# Editing a minibinder against an archaeal protein tyrosine phosphatase

The target, a protein tyrosine phosphatase from Archaea: MFSTQSLMKKRVLFVCVHNSARSQMAEALLRALKGDNYEAYSAGIEPTEVDPNAVSAMAEIGIDISEQRSKGLDSMRDIHFDTIVTLCDAADSCPYIPGVHMHRAFPDPAGGGINAFRRVRDDIKRWIEDTF

The starting minibinder, 94 residues long: SINIGNIPEEDRNSKITIEDVSEKTAEKSAEDSIAFARKYVKHGYKVTLEFDVKESENFSKSKFIERLKERLRKELGVKVKRKGDELLVKLKNQ

The predicted pose of the binder on its target:
Amino acid sequence: MFSTQSLMKKRVLFVCVHNSARSQMAEALLRALKGDNYEAYSAGIEPTEVDPNAVSAMAEIGIDISEQRSKGLDSMRDIHFDTIVTLCDAADSCPYIPGVHMHRAFPDPAGGGINAFRRVRDDIKRWIEDTF
Amino acid sequence: SINIGNIPEEDRNSKITIEDVSEKTAEKSAEDSIAFARKYVKHGYKVTLEFDVKESENFSKSKFIERLKERLRKELGVKVKRKGDELLVKLKNQ
């Protein structure tokens, strides 16, 4: 192996409560927009399922997340992350994460219909473009 | 890392960057900061709060930080020290 390019990728974990929408969209957006420099992951405190509206909203911009899965923080315990970002709207609902992390709140789109998912998708996309 | 059990006691110091602090989000950002500080000091950690602030004609980063420092002391009964643009928060007996 002569190349070390893949060894320079930063690993980023996005965390929300259910890993059903915000963190799933952030994972896919970072991978799509910045995948040459980042490896993207996501997890939740209380994992459920990827929200169909998140799948639909992402598909509208050409990103297929239909095979992504909701998963718990415990599934990530053996992975070293360079950056962990909590996306929970209220910090009280966020997990305790020792060490260094970033908190960037986004509204929970659940129950707001597809337009709520579109707004959060676009806000996350803009934030990723500006931050990473 | 997400591994609590392997942090030495002298390294039990977490750092949280609160993103998107502006005039429009100031109260929410302060509330989030207090909630994080409460959560971390309850686990025995010292926490450093750092802020990504968008200043404006009517919104000063320094004023936001000073007011938050006073709120943290009042609401949580904790020791708070400002170092530049960061707030170091810990239980009084640490």
């Amino acid at each position: 192996m002569f190349s070390t390019q893949s060894l320079m990728k930063k690993r980023v974990l996005f965390v929300c409560v259910h890993n059903s929408a915000r963190s799933q969209m952030a994972e896919a957006l970072l991978r799509a927009l910045k995948g040459d420099n980042y490896e993207a992951y996501s997890a939740g405190i209380e994992p459920t399922e990827v929200d169909p509206n998140a799948v639909s909203a992402m598909a509208e911009i050409g990103i297929d997340i239909s095979e992504q899965r909701s998963k718990g923080l415990d599934s990530m315990r053996d992975i070293h992350f360079d950056t962990i970002v909590t996306l929970c709207d209220a910090a009280d609902s966020c997990p305790y994460i020792p060490g260094v992390h970033m908190h960037r709140a986004f509204p929970d789109p659940a129950g707001g219909g597809i337009n709520a998912f579109r707004r959060v998708r676009d806000d996350i996309k803009r934030w990723i473009e500006d931050t990473f | 890392s997400i591994n609590i059990g392997n942090i030495p006691e002298e390294d039990r110091n977490s750092k949280i960057t609160i993103e998107d602090v502006s005039e429009k989000t100031a109260e929410k950002s302060a509330e989030d900061s207090i909630a994080f500080a409460r959560k971390y000091v309850k686990h025995g950690y010292k926490v450093t709060l750092e802020f990504d602030v968008k200043e404006s004609e009517n919104f000063s980063k320094s004023k936001f930080i000073e007011r938050l420092k006073e709120r943290l002391r009042k609401e949580l009964g904790v020791k708070v020290k400002r170092k530049g643009d960061e707030l170091l928060v810990k239980l009084k007996n640490q």

The site centers on a target strand. Binder K15 and T17 pair with it through backbone hydrogen bonds to target G99, H101 and H103. The binder's first helix lies against the target loop spanning D89 to P98, and salt bridges join binder D20 to target R104 and binder K28 to target D89.

None of these binders has been made or tested; all structures and outcomes are computed. Each candidate applies edits to the incumbent, the best binder so far.

## Candidate 1

D32→N + A35→V + F36→E is computed to be strongly unfavorable. Binder D32 and F36 originally rest against target A91, with F36 also reaching C94 and H103. The edited binder has no reliable placement. Burying a charge where a hydrophobic ring sat is a plausible cause.

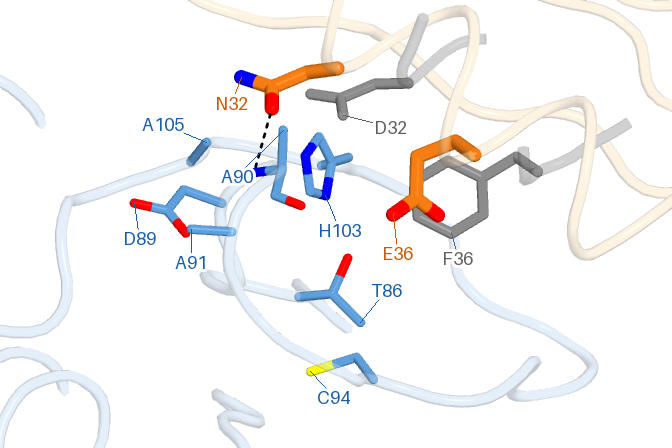
D32→N + F36→E, with old side chains in gray, new ones in orange, and target residues including A91, C94 and H103 in blue. These views use one predicted model apiece and draw its polar contacts as dashes; the text goes by what most predictions agree on, which may be fewer bonds.

## Candidate 2

With I16→T + K28→V, predicted affinity is much lower. No dependable complex emerges. Threonine offers less hydrophobic surface to target H101, and valine cannot replace lysine's salt bridge to target D89; either could matter.

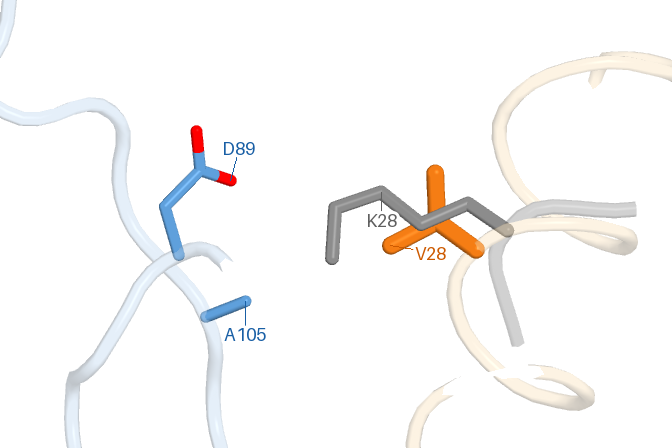
K28→V, overlaid on the incumbent's pose, near target D89 and A105.

## Candidate 3

S14→N + E19→K is far less likely to bind, by the model. In the incumbent, S14 hydrogen-bonds to target G99 and E19 lies along target M102, H103 and R104. The new arrangement is uncertain, perhaps because lysine repels that arginine.

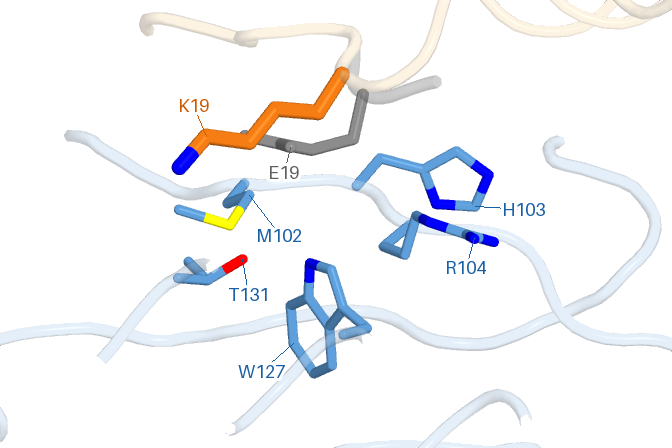
E19→K, overlaid on the incumbent's pose, near target M102, H103 and R104.

## Candidate 4

I4→A + F36→M + Y45→F leaves predicted affinity about the same, so the incumbent stays. Binder position 4 trades target P98 for I84, M36 only grazes the target, and F45 still meets target Y96. New packing of binder I16 against target V100 and M102 may offset the lost F36 contacts.

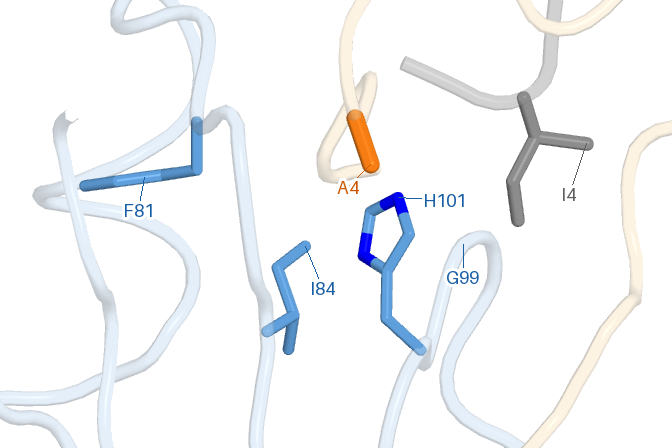
I4→A in the candidate's pose, near target F81, I84 and H101.

## Candidate 5

I2→K + K28→E + Y45→F is expected to give a much weaker binder. Its position on the target is unresolved. Glutamate would turn the salt bridge with target D89 into repulsion, while K2 would bring charge toward hydrophobic target L73, F81 and I84.

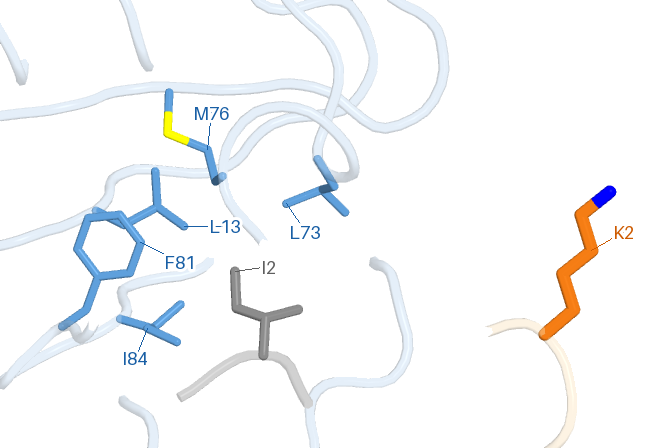
I2→K, overlaid on the incumbent's pose, near target L73, F81 and I84.

## Candidate 6

For F36→V + R38→Y, predicted affinity falls sharply. No convincing pose remains. Binder R38 only skims target D92 beforehand, so suspicion falls on valine, which may be too short to reach target H103 as F36 does.

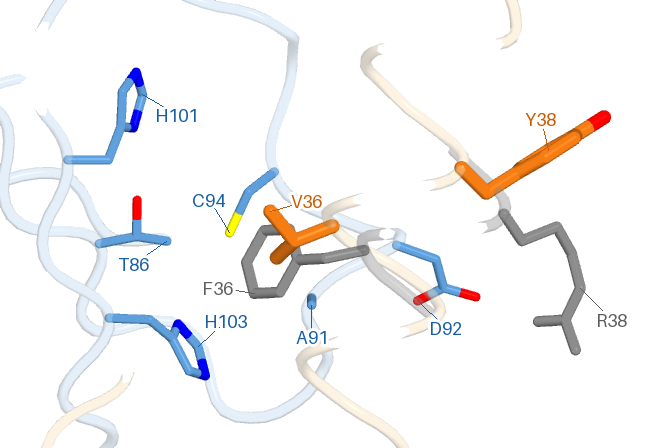
F36→V + R38→Y near target A91, D92, C94 and H103.

## Candidate 7

I2→F + E19→M is computed to be favorable and becomes the incumbent. Binder F2 settles against target L73 and I84, which isoleucine only brushed. Binder M19 retains glutamate's contacts, including the backbone bond to target H103, and binder T17 gains packing on target M102. Fuller hydrophobic contact probably helps, though neither edit is tried alone.

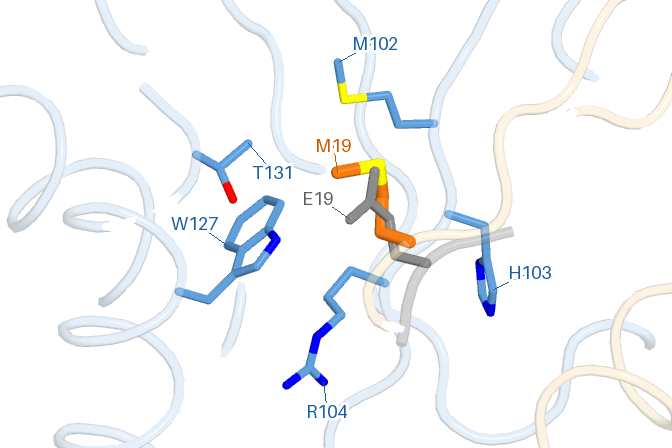
E19→M near target M102, R104 and W127.

## Candidate 8

I4→M + S14→A + H43→Y lowers predicted affinity. Binder I4, now against target L73, gives way to a methionine that hardly reaches the target. Binder A14 gains target Y96, while Y43 finds no lasting partner. The loss of binder K15's backbone bond to target G99 suggests looser strand pairing.

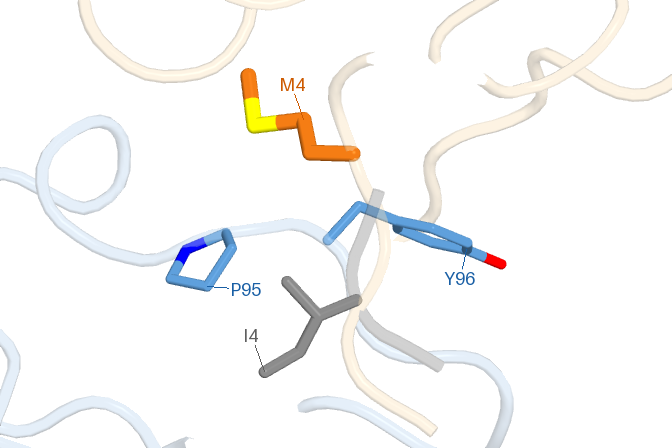
I4→M in the candidate's pose, near target P95 and Y96.

## Candidate 9

I4→M + D20→G + K28→L makes binding much less likely, by the model. The binder cannot be placed with confidence. Glycine and leucine remove the charged partners of target R104 and D89 together, which may explain the result.

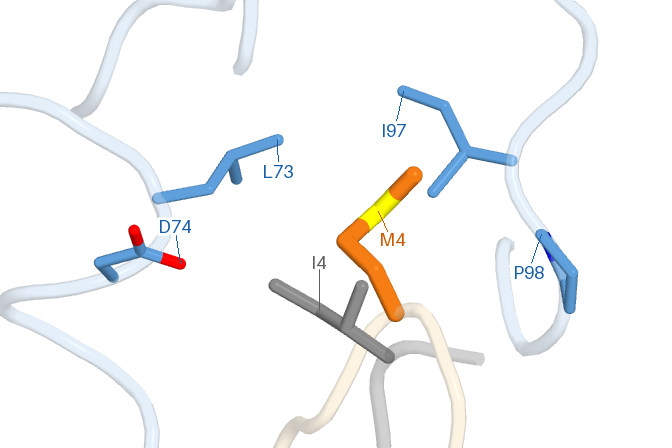
I4→M near target L73, I97 and P98.

## Candidate 10

S1→T + D20→N + K39→F is computed to be highly unfavorable. There is no trustworthy pose. Binder K39 donates hydrogen bonds to the backbone of target A91, D92 and C94, which a phenyl ring cannot do. Asparagine also forfeits the salt bridge to target R104.

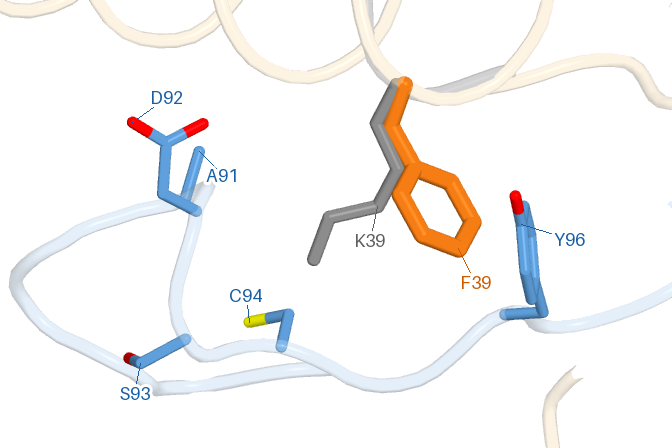
K39→F, overlaid on the incumbent's pose, near target D92, C94 and Y96.

## Candidate 11

From F2→W + I16→G + D32→I, a far weaker binder is expected. Binder W2 keeps target I84 but loses L73, G16 gives up target H101, and I32 meets target A90 instead of A91. The binder shifts and sheds backbone bonds to target G99 and H101, possibly because flexible glycine destabilizes its strand.

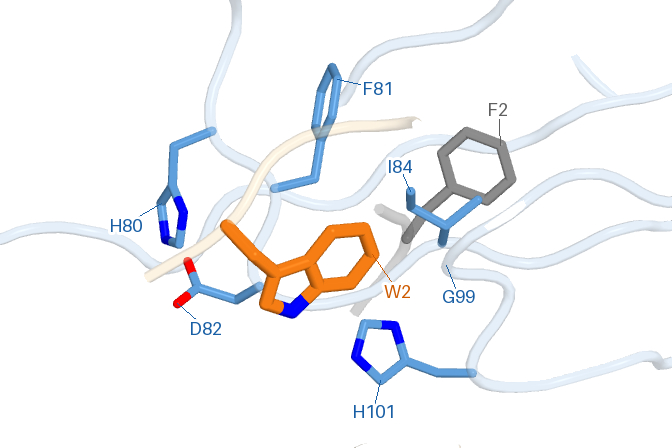
F2→W in the candidate's pose, near target F81, I84 and H101.

## Candidate 12

With K15→R + D32→E + Y40→M, predicted affinity is lower. Binder E32 gains contacts, including a hydrogen bond to target A90. However, R15 loses the backbone bonds to target G99 and H101, and M40 lacks tyrosine's bond to target I97. The gains apparently fail to cover these losses.

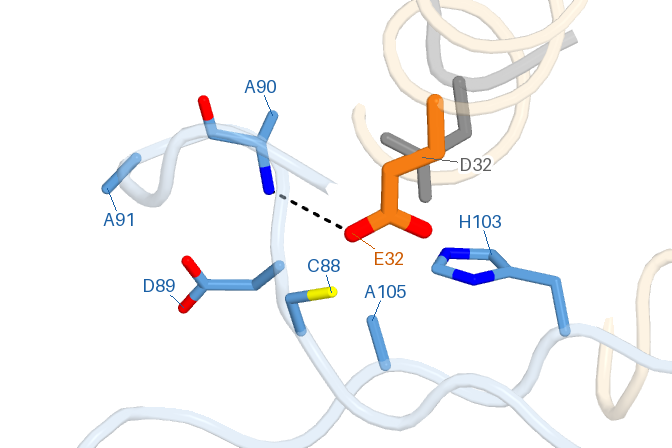
D32→E near target D89, A90, H103 and A105.

## Candidate 13

F2→L + K15→L + H43→T is much less likely to bind, by the model. Binder L2 loses target L73 but bonds to F81, L15 lies along the target strand without its former hydrogen bonds, and T43 touches target Y96. Binder I16 and I18 now pair with target H103, suggesting a slip into a poorer strand alignment.

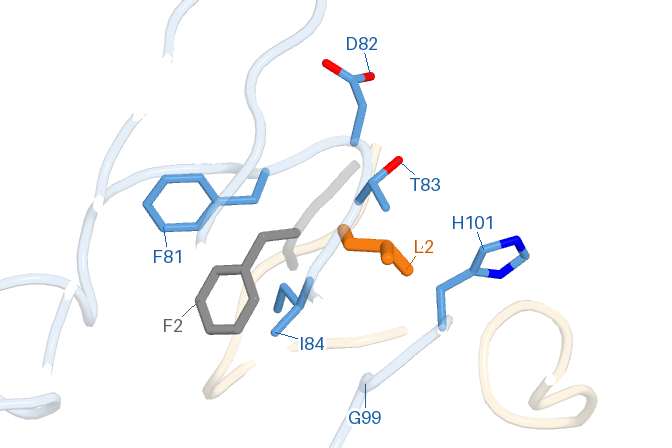
F2→L in the candidate's pose, near target F81 and I84.

## Candidate 14

I4→A + F36→L + G44→E gives much higher predicted affinity and becomes the incumbent. Binder A4 meets target P98 instead of L73, and L36 keeps target H103 while releasing A91 and C94. Where glycine had no stable contact, E44 packs against and hydrogen-bonds to target Y96. Binder R12 also bonds to that tyrosine as Y45 leaves it, and binder Y40 gains target H101. The polar contacts around target Y96 may drive the gain, but the edits are not separated.

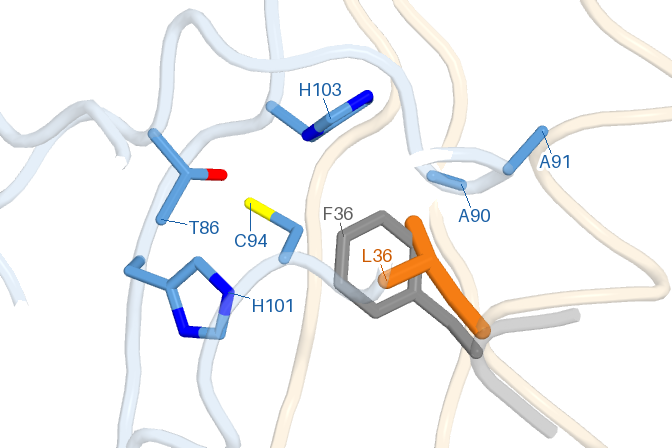
F36→L near target A91, C94 and H103.

## Candidate 15

F2→K + R12→L + D20→G is computed to be very unfavorable. Binder K2 abandons target L73, I84 and I97, L12 loses the bond to target Y96, and G20 cannot bridge to target R104. The pose moves and binder E44 also lets go, consistent with several anchors failing together.

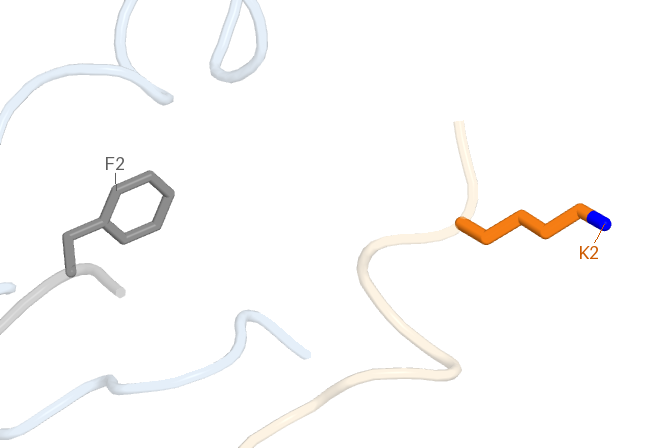
F2→K in the candidate's pose, with no target residue close enough to draw.

## Candidate 16

After I16→E + D20→N + K39→L, a much weaker binder is expected. No clear binding mode survives. Likely costs include a charge replacing hydrophobic packing on target H101, and the loss of side chains that bond to target R104 and C94.

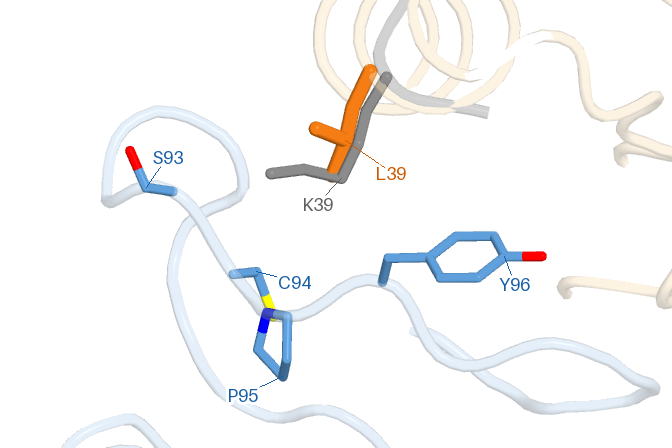
K39→L, overlaid on the incumbent's pose, near target C94 and Y96.

## Candidate 17

M19→Y + K39→N + E50→K greatly lowers predicted affinity. Local contacts do not explain it: binder Y19 adds target W127 and T131, N39 keeps lysine's contacts, and position 50 stays off the interface. The cost may lie at binder K15 and R12, which lose their hydrogen bonds to the target.

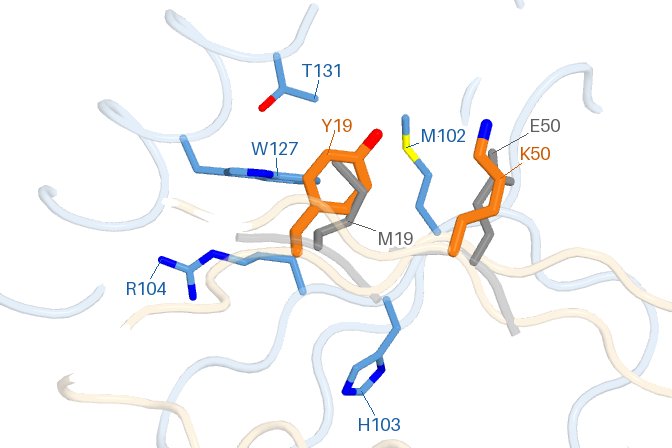
M19→Y + E50→K, shown with target M102, R104, W127 and T131.

## Candidate 18

R12→M + T17→S + M19→L is far less likely to bind, by the model. Binder S17 and L19 preserve their predecessors' contacts, but the pose shifts, and both M12 and E44 lack the former hydrogen bonds to target Y96. Disruption there is a possible cause.

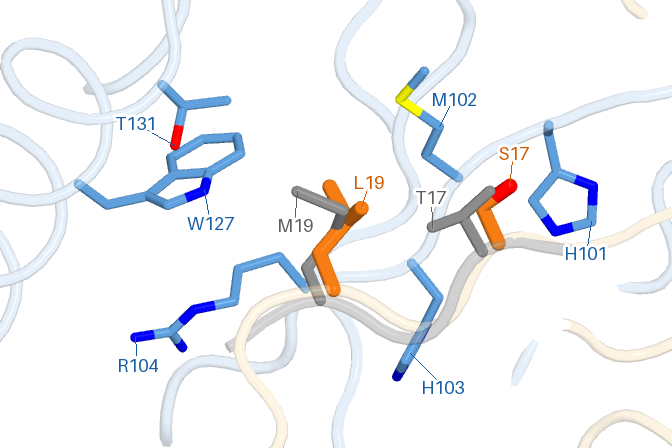
T17→S + M19→L near target H101, M102, H103 and R104.

## Candidate 19

S1→T + K15→Q + D32→E is computed to be strongly unfavorable. Binder position 1 loses its faint contacts, Q15 drops its backbone bonds, and E32 moves from target H103 to A90 and A91. Binder I16 and I18 take up strand pairing while F2 leaves its patch, again suggesting a slipped strand.

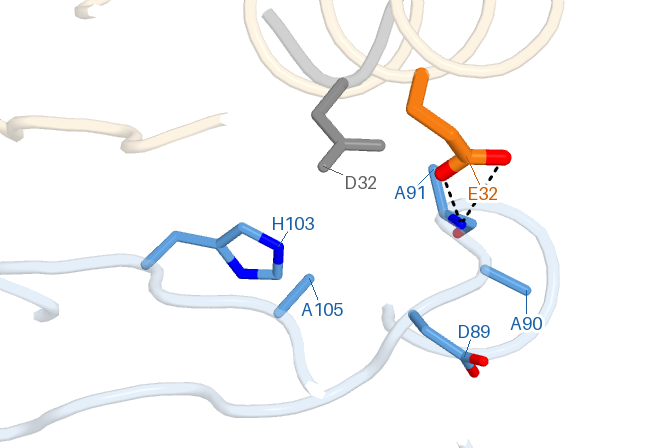
D32→E near target A90, A91 and H103.

## The resulting design

The best design is candidate 14, which carries I2→F + I4→A + E19→M + F36→L + G44→E. Its predicted affinity is far higher than the starting binder's, and its interface is modelled with confidence.

Its sequence: SFNAGNIPEEDRNSKITIMDVSEKTAEKSAEDSIALARKYVKHEYKVTLEFDVKESENFSKSKFIERLKERLRKELGVKVKRKGDELLVKLKNQ

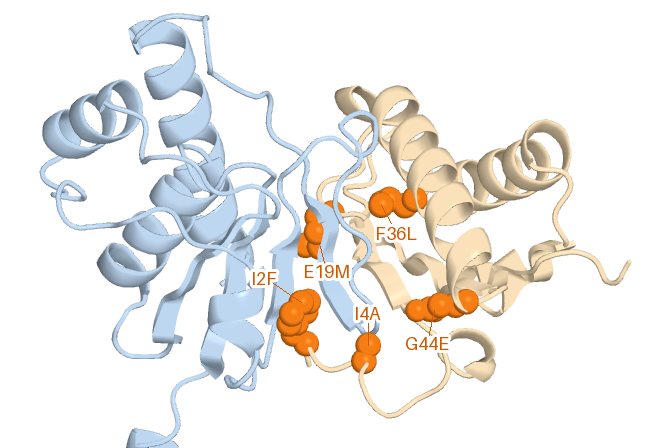
The final complex, with the target in pale blue, the binder in pale orange, and side chains that differ from the start as orange spheres.

## What this target wants

The predictions favor a binder strand held in alignment, with K15, T17 and M19 bonding to the backbone of target G99, H101 and H103, and hydrophobic I16 resting on target H101. Because edits always come in groups, individual side-chain preferences remain inferences.

Around the strand, they favor fitted nonpolar groups: binder F2 on target L73, I84 and I97, small A4 on target P98, flexible M19 along target M102 to R104, and L36 on target H103. The preferred polar contacts join acidic binder D20 to target R104, basic K28 to target D89, and the donors K39 and Y40 to the target loop's backbone. Binder R12 and E44 supply hydrogen bonds to target Y96.

The predictions disfavor candidates that put charge at binder positions 2, 16 or 36, remove either salt bridge, or replace K15 or K39. Extra local contacts are not expected to help when the strand pairing loosens or slips.